# How a nanobody reads the strand and helix of a ribosome hibernation promoting factor

## The starting design and how it sits

The target is a ribosome hibernation promoting factor from Gammaproteobacteria, a small protein that binds ribosomes and helps keep them idle. The binder is a nanobody, numbered here straight along its chain. Everything below, structures and outcomes alike, is computed; nothing has been measured at the bench.

Target sequence: MQITITDDGIKVTDALKQYILDKFKRLERITHKTTTIHITLSLENLDQVAKALVHTHGTEFYASAENESLYPAIDTLIDRIEQQINKHKQKIKEKRHDRSEKYGPEESKEL

Starting binder sequence: QVQLVESGGSLVQPGGSLRLSCAASGRTSRFFIVGWFRQAPGKEREFVAAIPDGIEKPNYADSAKGRFTLSRDNTKNTVYLQMNSLKPDDTAVYYCAANPQGAILRDDDDYDYWGQGTQVTVSS

Predicted structure:
């Protein structure tokens, strides 16, 4: 898993970097070993904005979160990514079940 | 509530160009992801292009690459789809769609807000 952090208008301390790295390690259980994560941190008006592009299982997942404080924004961001990955996995499982009725697999193998 | 309004659909000859617009209105005017989908009669709705604001370049379906250009004007909260070298196969209703939080760009189930559509017809 590779994680890249880009900032624009936010001071990124070592503590903040470590927080992000530690939080995003939780995705390892539901992602591929070659997963890449690009995180952008910015200040928009009074809001701290965190955005992510996660490429795993041949799929790109995009999420954004904002809060007056950056740590809650990051927490929300990872929750949204996790929900999207799990939703995608469930869709693939349902399509395989429906294949026995009508259609074959529609996407590349993932997981 | 947010409303998406498409405009710019028209009848054009093969090889022609059109520019579609998608304007968002309402208090929650900032979308992280805005995309375009299209549906021809008797076919499933398909992805055309999408832009994830501030993190990546626009993404295009293979059928759109090299011919269509997606751009965003955040000051007007408007997204434009410039369509060049139009073909009869591009005939469809084009829908603007958006998600404020995130999506798999090509998955129409991931978009929470949809416009009513604008008709594009490419015919002699």
């Amino acid at each position: 898993m590779q994680i890249t952090i880009t900032d624009d208008g936010i001071k990124v301390t070592d503590a903040l970097k470590q927080y992000i790295l530690d939080k995003f390690k939780r995705l390892e259980r539901i992602t591929h070993k070659t997963t890449t994560i690009h995180i952008t941190l910015s200040l928009e008006n009074l809001d701290q904005v965190a955005k992510a592009l996660v490429h795993t299982h041949g799929t790109e997942f995009y999420a954004s979160a904002e809060n007056e404080s950056l740590y809650p924004a990051i927490d929300t961001l990872i929750d949204r990514i996790e929900q999207q990955i799990n939703k995608h996995k469930q869709k693939i499982k349902e399509k395989r079940h429906d294949r026995s009725e009508k259609y074959g697999p529609e996407e590349s193998k993932e997981l | 509530q947010v409303q998406l309004v498409e405009s710019g659909g028209s009848l054009v000859q093969p090889g022609g160009s059109l520019r579609l617009s998608c304007a968002a209105s309402g208090r929650t005017s900032r979308f992280f992801i805005v995309g375009w989908f299209r549906q021809a009669p008797g076919k499933e709705r398909e992805f055309v292009a999408a832009i994830p604001d501030g993190i990546e370049k626009p993404n295009y379906a293979d059928s759109a690459k090299g011919r269509f250009t997606l751009s965003r004007d955040n000051t007007k909260n408007t997204v434009y789809l410039q369509m060049n070298s139009l073909k009869p196969d591009d005939t469809a209703v084009y829908y603007c769609a958006a998600n404020p939080q995130g999506a798999i760009l090509r998955d129409d189930d991931d978009y929470d807000y949809w416009g009513q559509g604008t008709q594009v017809t490419v015919s002699s």

All three binder loops take part. In the first, R30 pairs with the target's E44, and F32 lies against K51, Y62, A63 and S64. In the second, P52, I55 and E56 cover Y62, with I55 also reaching K51, A52 and L53, while D53 pairs with K51. The third runs along a target strand, Q101 and A103 bonding backbone to backbone with S64 and Y62. I104 and L105 supply greasy contacts, and D107, D109 and D110 face the lysines K87 and K91 on a target helix.

## The third loop along F61 and Y62

Round 1 makes two swaps, I to N at position 104 and D to S at position 107. I104 rests against the target's T59, F61 and H88, and D107 forms a salt bridge with K91. The double swap in the binder: likely a poorer binder than the current lead, which stays. N104 keeps F61 and hydrogen-bonds to H88 but lets go of T59; S107 only hydrogen-bonds to K91. A polar side chain against F61 and a lost charge pair at K91 probably both cost something, though the round can't separate them.

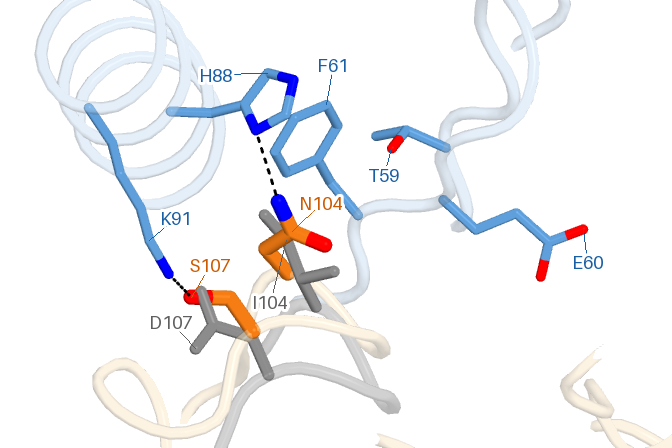
The swaps I104N and D107S near target residues T59, E60, F61, H88 and K91, with the old side chains in gray, the new ones in orange and the target in blue. In every panel, a dashed line is a polar contact in that particular model; the description keeps to bonds found in a majority of the models.

Round 2 pairs Q to N at position 101 with A to L at position 103. Q101 bonds backbone to backbone with S64 and lies along R80; A103 makes the same kind of backbone pairing with Y62. Upon these swaps, the complex with the target is predicted to form far less readily, and the current lead holds. The model no longer places the binder with confidence, so there are no new contacts to read. Leucine's extra bulk at 103 may be hard to accommodate.

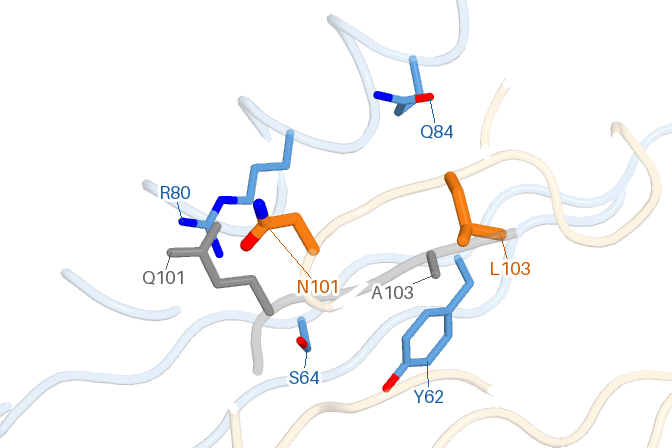
The swaps Q101N and A103L near target residues Y62, S64, R80 and Q84.

Round 3 combines A to V at position 103 with L to S at position 105. A103 has its backbone pairing with Y62, and L105 covers the ring of that same tyrosine. Per the model, the pair probably impairs recognition of the target badly, so the lead is unchanged. Again the pose is too uncertain to interpret. Serine is small and polar, a likely poor replacement for leucine over an aromatic ring.

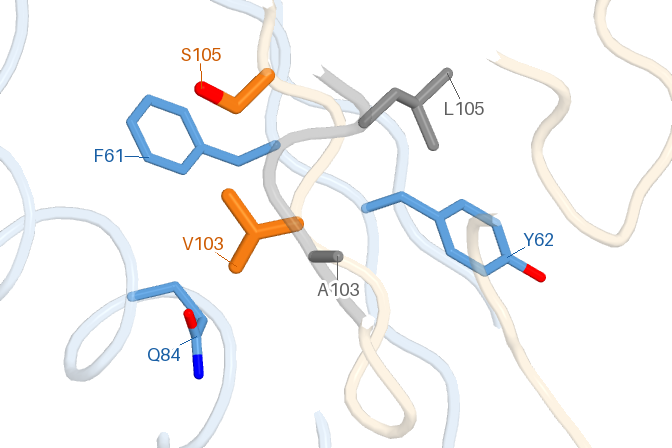
The swaps A103V and L105S near target residues F61, Y62 and Q84.

## The second loop over K51, L53 and Y62

Round 4 swaps D to N at position 53 and I to L at position 104. D53 holds K51 through a backbone hydrogen bond and a salt bridge; I104 sits on T59, F61 and H88. With both in the binder: likely a much poorer binder than the current lead, which remains. No reliable arrangement emerges. Asparagine carries no charge to pair with K51, which may contribute, but the effect of leucine at 104 can't be told apart.

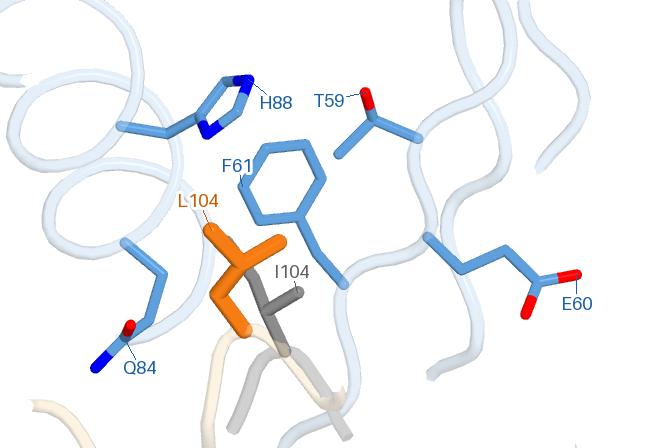
The swap I104L near target residues T59, E60, F61, Q84 and H88.

Round 5 makes three swaps: I to L at position 55, Q to N at position 101 and A to L at position 103. I55 touches K51, A52, L53 and Y62; Q101 engages S64 and R80, and A103 pairs with Y62. Upon this triple swap, the complex is expected to form far less readily, and the lead stays put. The binder's placement is lost once more. The larger side chain at 103 is a plausible culprit, but the round doesn't isolate it.

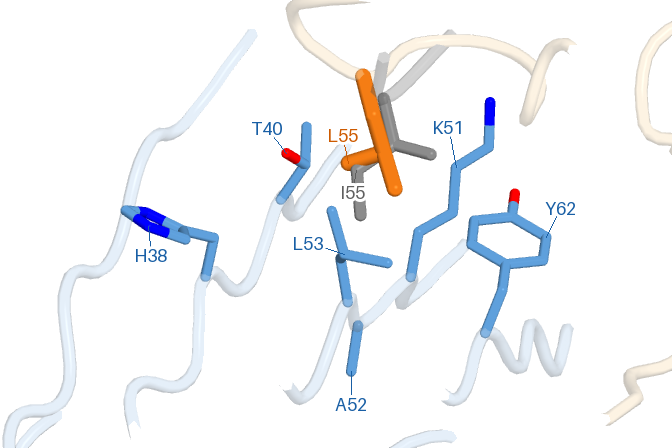
The swap I55L near target residues H38, T40, K51, A52, L53 and Y62.

Round 6 puts tyrosine at two places, I to Y at position 55 and A to Y at position 103. The old residues are the greasy I55 over K51, A52, L53 and Y62, and A103 with its backbone pairing to Y62. Per the model, the two tyrosines probably impair recognition severely; the lead is kept. With no dependable pose, the contacts explain nothing directly. Two much larger side chains near Y62 may simply crowd it.

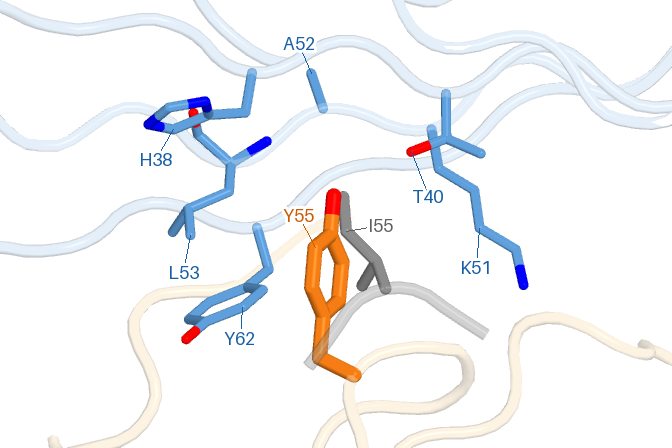
The swap I55Y near target residues H38, T40, K51, A52, L53 and Y62.

Round 7 swaps I to L at position 55 and K to H at position 57. I55 has the contacts just described, while K57 has no steady contact with the target. The result in the binder: likely a better binder than the current lead, so both swaps carry forward. L55 keeps L53 and Y62 but gives up K51 and A52, and H57 still touches nothing steadily. Around them, I33 now meets Y62, the backbone of D53 bonds to Y62, and N59 hydrogen-bonds to E60. F32 withdraws from K51 and A63, and E56 from L53. The new contacts at Y62 and E60 may outweigh those losses.

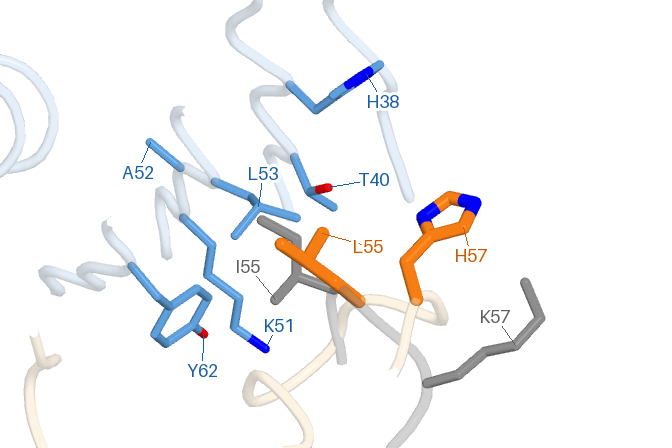
The swaps I55L and K57H near target residues H38, T40, K51, A52, L53 and Y62.

## The first loop and its neighbors

Round 8 swaps F to L at position 32 and A to L at position 103. In this lead F32 has no steady target contact, and A103 pairs with Y62 through its backbone. Upon the two swaps, the complex is predicted to form far less readily, and the lead stands. L103 keeps its backbone pairing, but Q101 loses both S64 and R80. The bulkier side chain at 103 may disturb its neighbor in the loop.

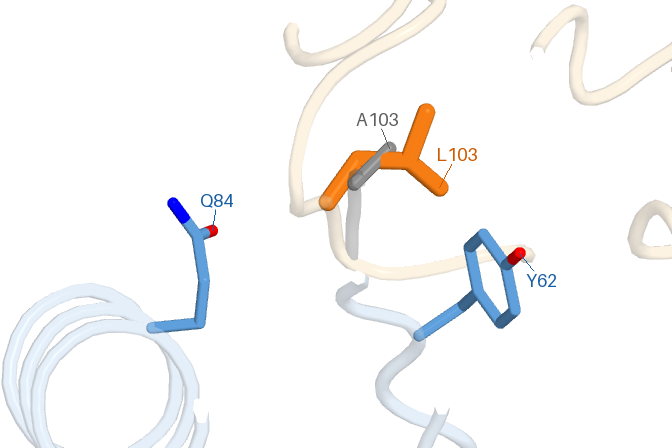
The swap A103L near target residues Y62 and Q84.

Round 9 swaps I to K at position 33 and L to F at position 105. I33 rests on Y62; L105 pairs with E60 through its backbone and covers E60 and Y62. Per the model, this pair probably impairs recognition of the target strongly, and the lead is retained. The pose can't be trusted. A charged lysine is likely a poor stand-in for isoleucine's greasy contact with Y62, but phenylalanine at 105 could matter too.

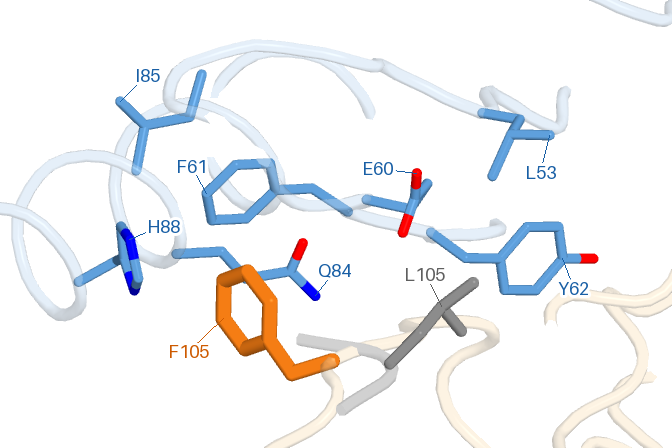
The swap L105F, with the variant laid onto the earlier design's pose, near target residues L53, E60, F61, Y62, Q84, I85 and H88.

Round 10 swaps F to L at position 32, N to T at position 59 and Q to N at position 101. F32 touches nothing steadily, N59 hydrogen-bonds to E60 and lies against it, and Q101 pairs with S64 through its backbone while contacting and hydrogen-bonding to R80. All three in the binder: likely a better binder than the current lead, and they become part of it. T59 and N101 each lose a hydrogen bond but keep their other contacts, and L32 stays clear of the target. Meanwhile F31 settles against V49, S64 and E66. That added aromatic contact may be the gain, though no single swap can claim it.

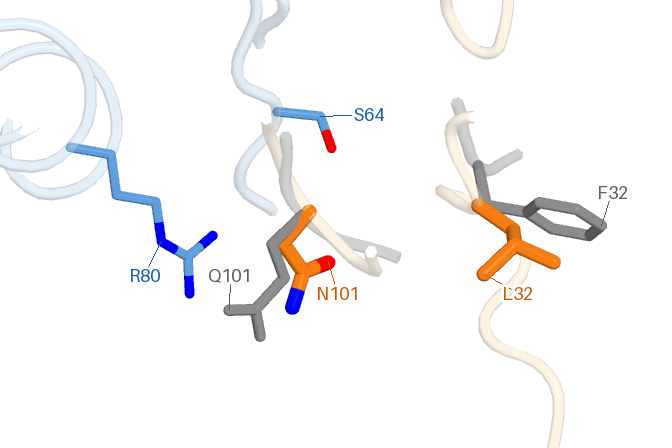
The swaps F32L and Q101N near target residues S64 and R80.

## From V49 at one edge to K91 at the other

Round 11 swaps A to F at position 103 and L to I at position 105. A103 has its backbone pairing with Y62; L105 has its own with E60 and covers E60 and Y62. Upon these swaps, the complex is modelled to form far less readily, so the lead stays. Both new residues keep those contacts, yet R30 loses D47, and F31 loses V49 and S64. The large ring at 103 may shift how the binder sits.

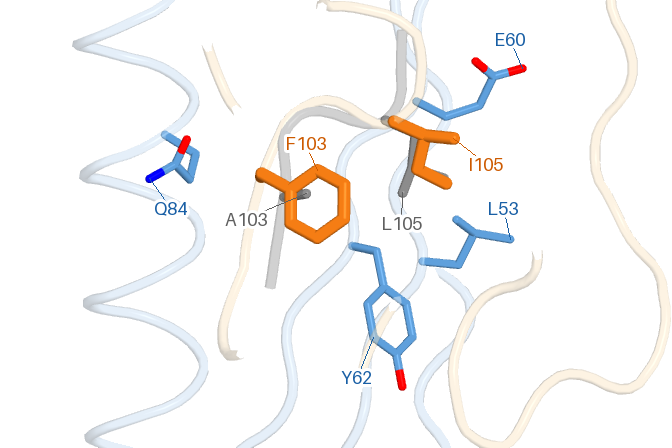
The swaps A103F and L105I near target residues L53, E60, Y62 and Q84.

Round 12 swaps F to I at position 31 and A to V at position 103. F31 lies across V49, K51, S64 and E66, and A103 pairs with Y62. Per the model, the two together probably impair recognition badly, and the lead is untouched. I31 has no steady contact, V103 keeps its pairing, and R30 loses D47. Isoleucine has no ring and is smaller, which probably explains the empty spot at 31.

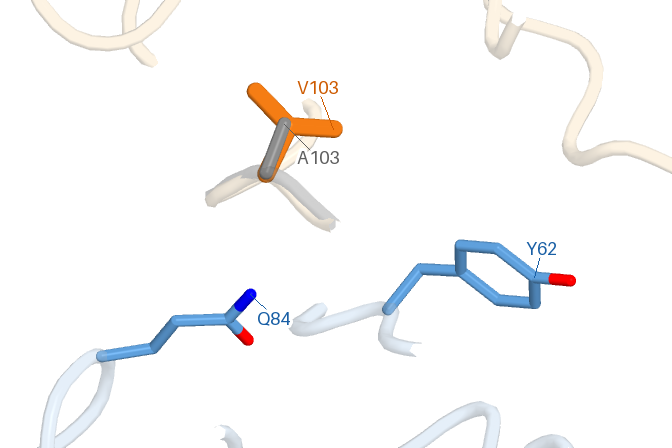
The swap A103V near target residues Y62 and Q84.

Round 13 swaps L to F at position 55, L to Y at position 105 and D to I at position 107. L55 covers L53 and Y62, L105 engages E60 and Y62, and D107 has its salt bridge with K91. The triple swap in the binder: likely a much poorer binder than the current lead, which holds. Oddly, F55 spreads over H38, K51, A52, L53 and Y62, and Y105 adds L53 and F61 to its old contacts. I107 merely lies against K91. The wider contact doesn't explain the drop; the missing charge at 107 might.

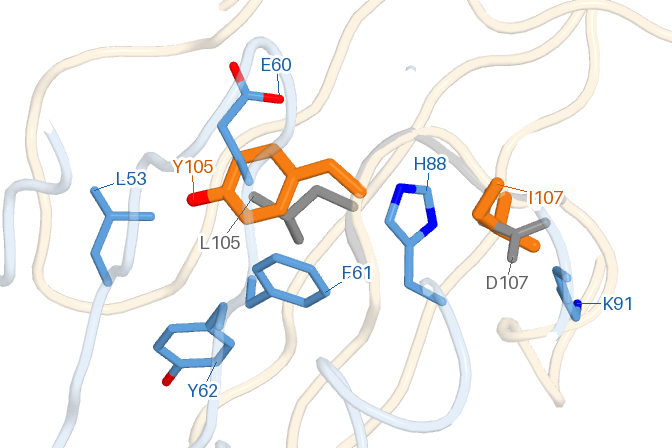
The swaps L105Y and D107I near target residues L53, E60, F61, Y62, H88 and K91.

## Charged and polar anchors at R30, N101 and R106

Round 14 swaps N to H at position 101 and A to G at position 103. N101 pairs with S64 through its backbone and lies along R80; A103 pairs with Y62. Upon these swaps, the complex is predicted to form less readily, and the lead remains. G103 keeps its pairing, but H101 loses all steady contact. L32 gains Y62 and S64, while R30 loses D47 and E66, and F31 loses V49. The lost anchor at 101 and the lost charge pairs probably outweigh L32's gains.

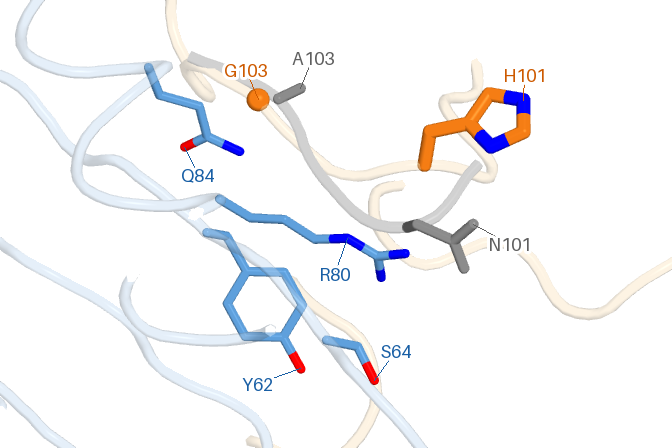
The swaps N101H and A103G near target residues Y62, S64, R80 and Q84.

Round 15 swaps R to S at position 30 and N to Q at position 101. R30 forms salt bridges with E44, D47 and E66, and N101 engages S64 and R80. Per the model, the pair probably impairs recognition of the target, so the lead doesn't change. Q101 keeps its contacts and adds a hydrogen bond to R80, but S30 touches nothing steadily. Losing the positive charge among those acids is the likelier cost.

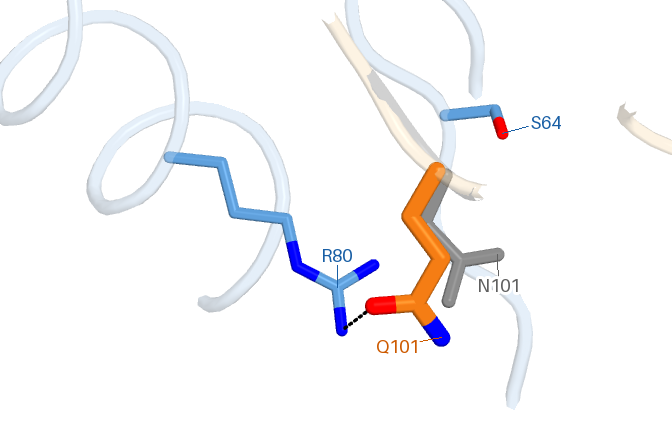
The swap N101Q near target residues S64 and R80.

Round 16 swaps A to L at position 103 and R to S at position 106. A103 pairs with Y62; the R106 side chain hydrogen-bonds to the backbone of G58 and forms a salt bridge with E60. Both in the binder: likely a much poorer binder than the current lead, which is kept. The interface can't be modelled reliably. Serine can't supply a charge for E60, and leucine again adds bulk; either could contribute.

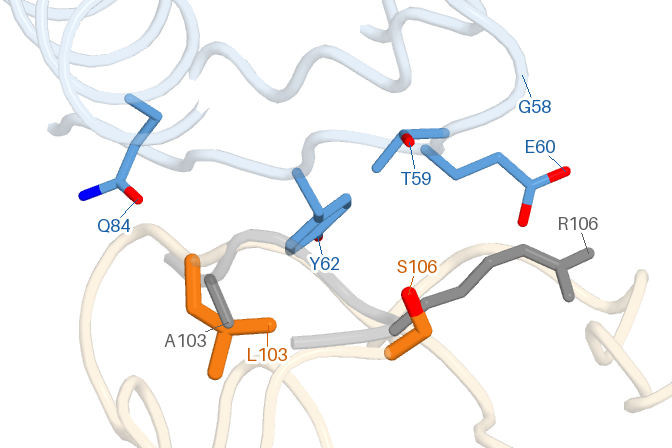
The swaps A103L and R106S near target residues G58, T59, E60, Y62 and Q84.

## Three loops around Y62

Round 17 swaps L to H at position 55 and A to Y at position 103. L55 covers L53 and Y62, and A103 has its backbone pairing with Y62. Upon this change, the complex is expected to form far less readily, and the lead stays. H55 manages only a faint touch on T40. Y103 keeps the pairing and reaches Q84, and R106 lies against E60, but N101 loses S64 and R80, and I104 loses Q84. Histidine's polarity probably suits the greasy spot at L53 poorly, and tyrosine's bulk may disturb the third loop.

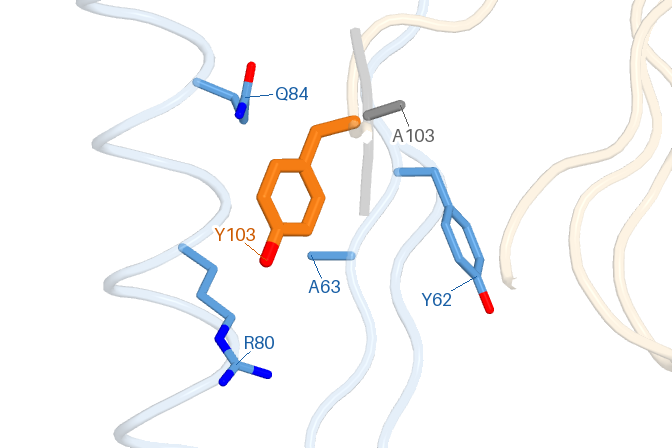
The swap A103Y near target residues Y62, A63, R80 and Q84.

Round 18 swaps R to S at position 30, A to V at position 103 and L to S at position 105. R30 holds E44, D47 and E66; A103 pairs with Y62; L105 engages E60 and Y62. Per the model, the trio probably impairs recognition severely, leaving the lead in place. No trustworthy pose remains. The swaps remove a charge and a greasy side chain together, a plausible but unseparated cause.

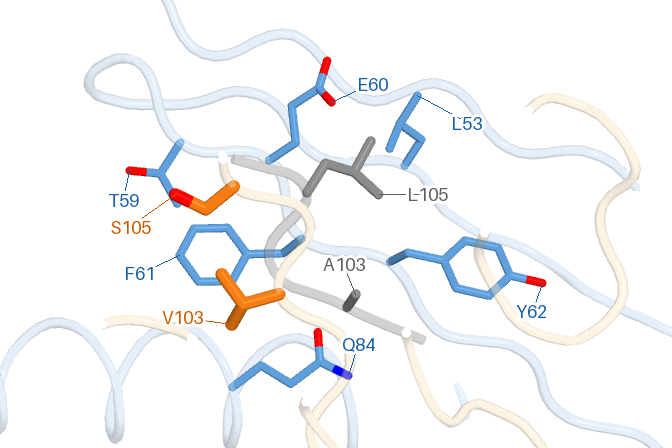
The swaps A103V and L105S near target residues L53, T59, E60, F61, Y62 and Q84.

Round 19 swaps F to M at position 31 and P to I at position 52. F31 lies across V49, K51, S64 and E66, and P52 touches Y62. The pair in the binder: likely a poorer binder than the current lead, which is not replaced. I52 still meets Y62, but M31 has no steady contact, and R30 loses E44 and D47. Methionine lacks the aromatic ring, which may be why the spot at 31 empties.

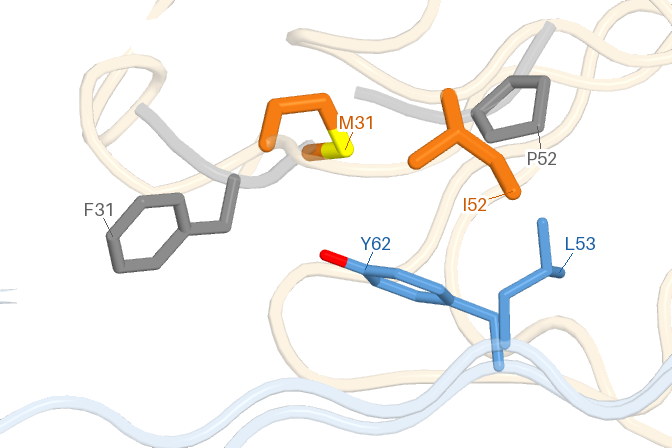
The swaps F31M and P52I, with the old binder laid onto the new pose, near target residues L53 and Y62.

## The interface as a whole

The best design is the lead set in round 10. It differs from the start by F32L, I55L, K57H, N59T and Q101N, and is predicted to be a far better binder than the start.

Best binder sequence: QVQLVESGGSLVQPGGSLRLSCAASGRTSRFLIVGWFRQAPGKEREFVAAIPDGLEHPTYADSAKGRFTLSRDNTKNTVYLQMNSLKPDDTAVYYCAANPNGAILRDDDDYDYWGQGTQVTVSS

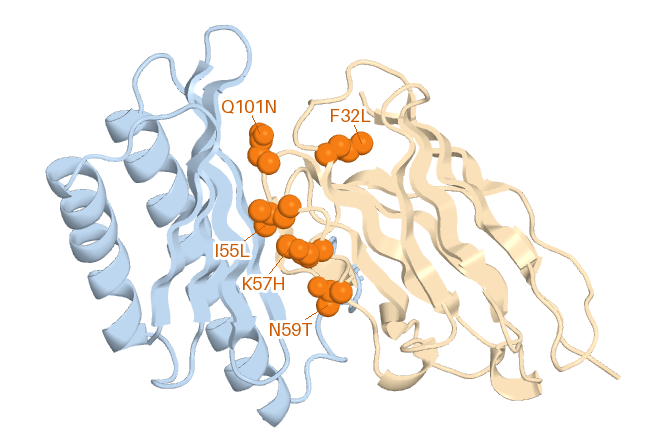
The whole final complex, with the target in pale blue, the binder in pale orange and the side chains that differ from the start as orange spheres.

## What this target wants from a binder

The predictions favor a greasy center over L53, F61 and Y62. Leucine at 55 suits it, while phenylalanine, tyrosine and histidine there appear only in losing combinations. Leucine at 105 and isoleucine at 104 and 33 are best left alone, since every replacement tried falls in a weaker design, though always alongside another swap.

At 103, the advice is to keep alanine. Valine, leucine, phenylalanine and tyrosine all come with large predicted losses, and glycine with a plain one. None was tried alone, so crowding remains an inference, and it doesn't cover glycine.

The edges call for charge. An arginine at 30 faces E44, D47 and E66, another at 106 faces E60, and aspartates at 107, 109 and 110 face K87 and K91. The predictions argue against neutral residues at 30, 106 and 107, again with partners present. Phenylalanine at 31 fills a spot that isoleucine and methionine leave empty.

At 101, asparagine works in the best design and glutamine keeps similar contacts, but histidine loses them. Above all, the predictions favor preserving the third loop's backbone pairing with E60, Y62 and S64. That pairing is not enough by itself, because several weaker designs keep much of it.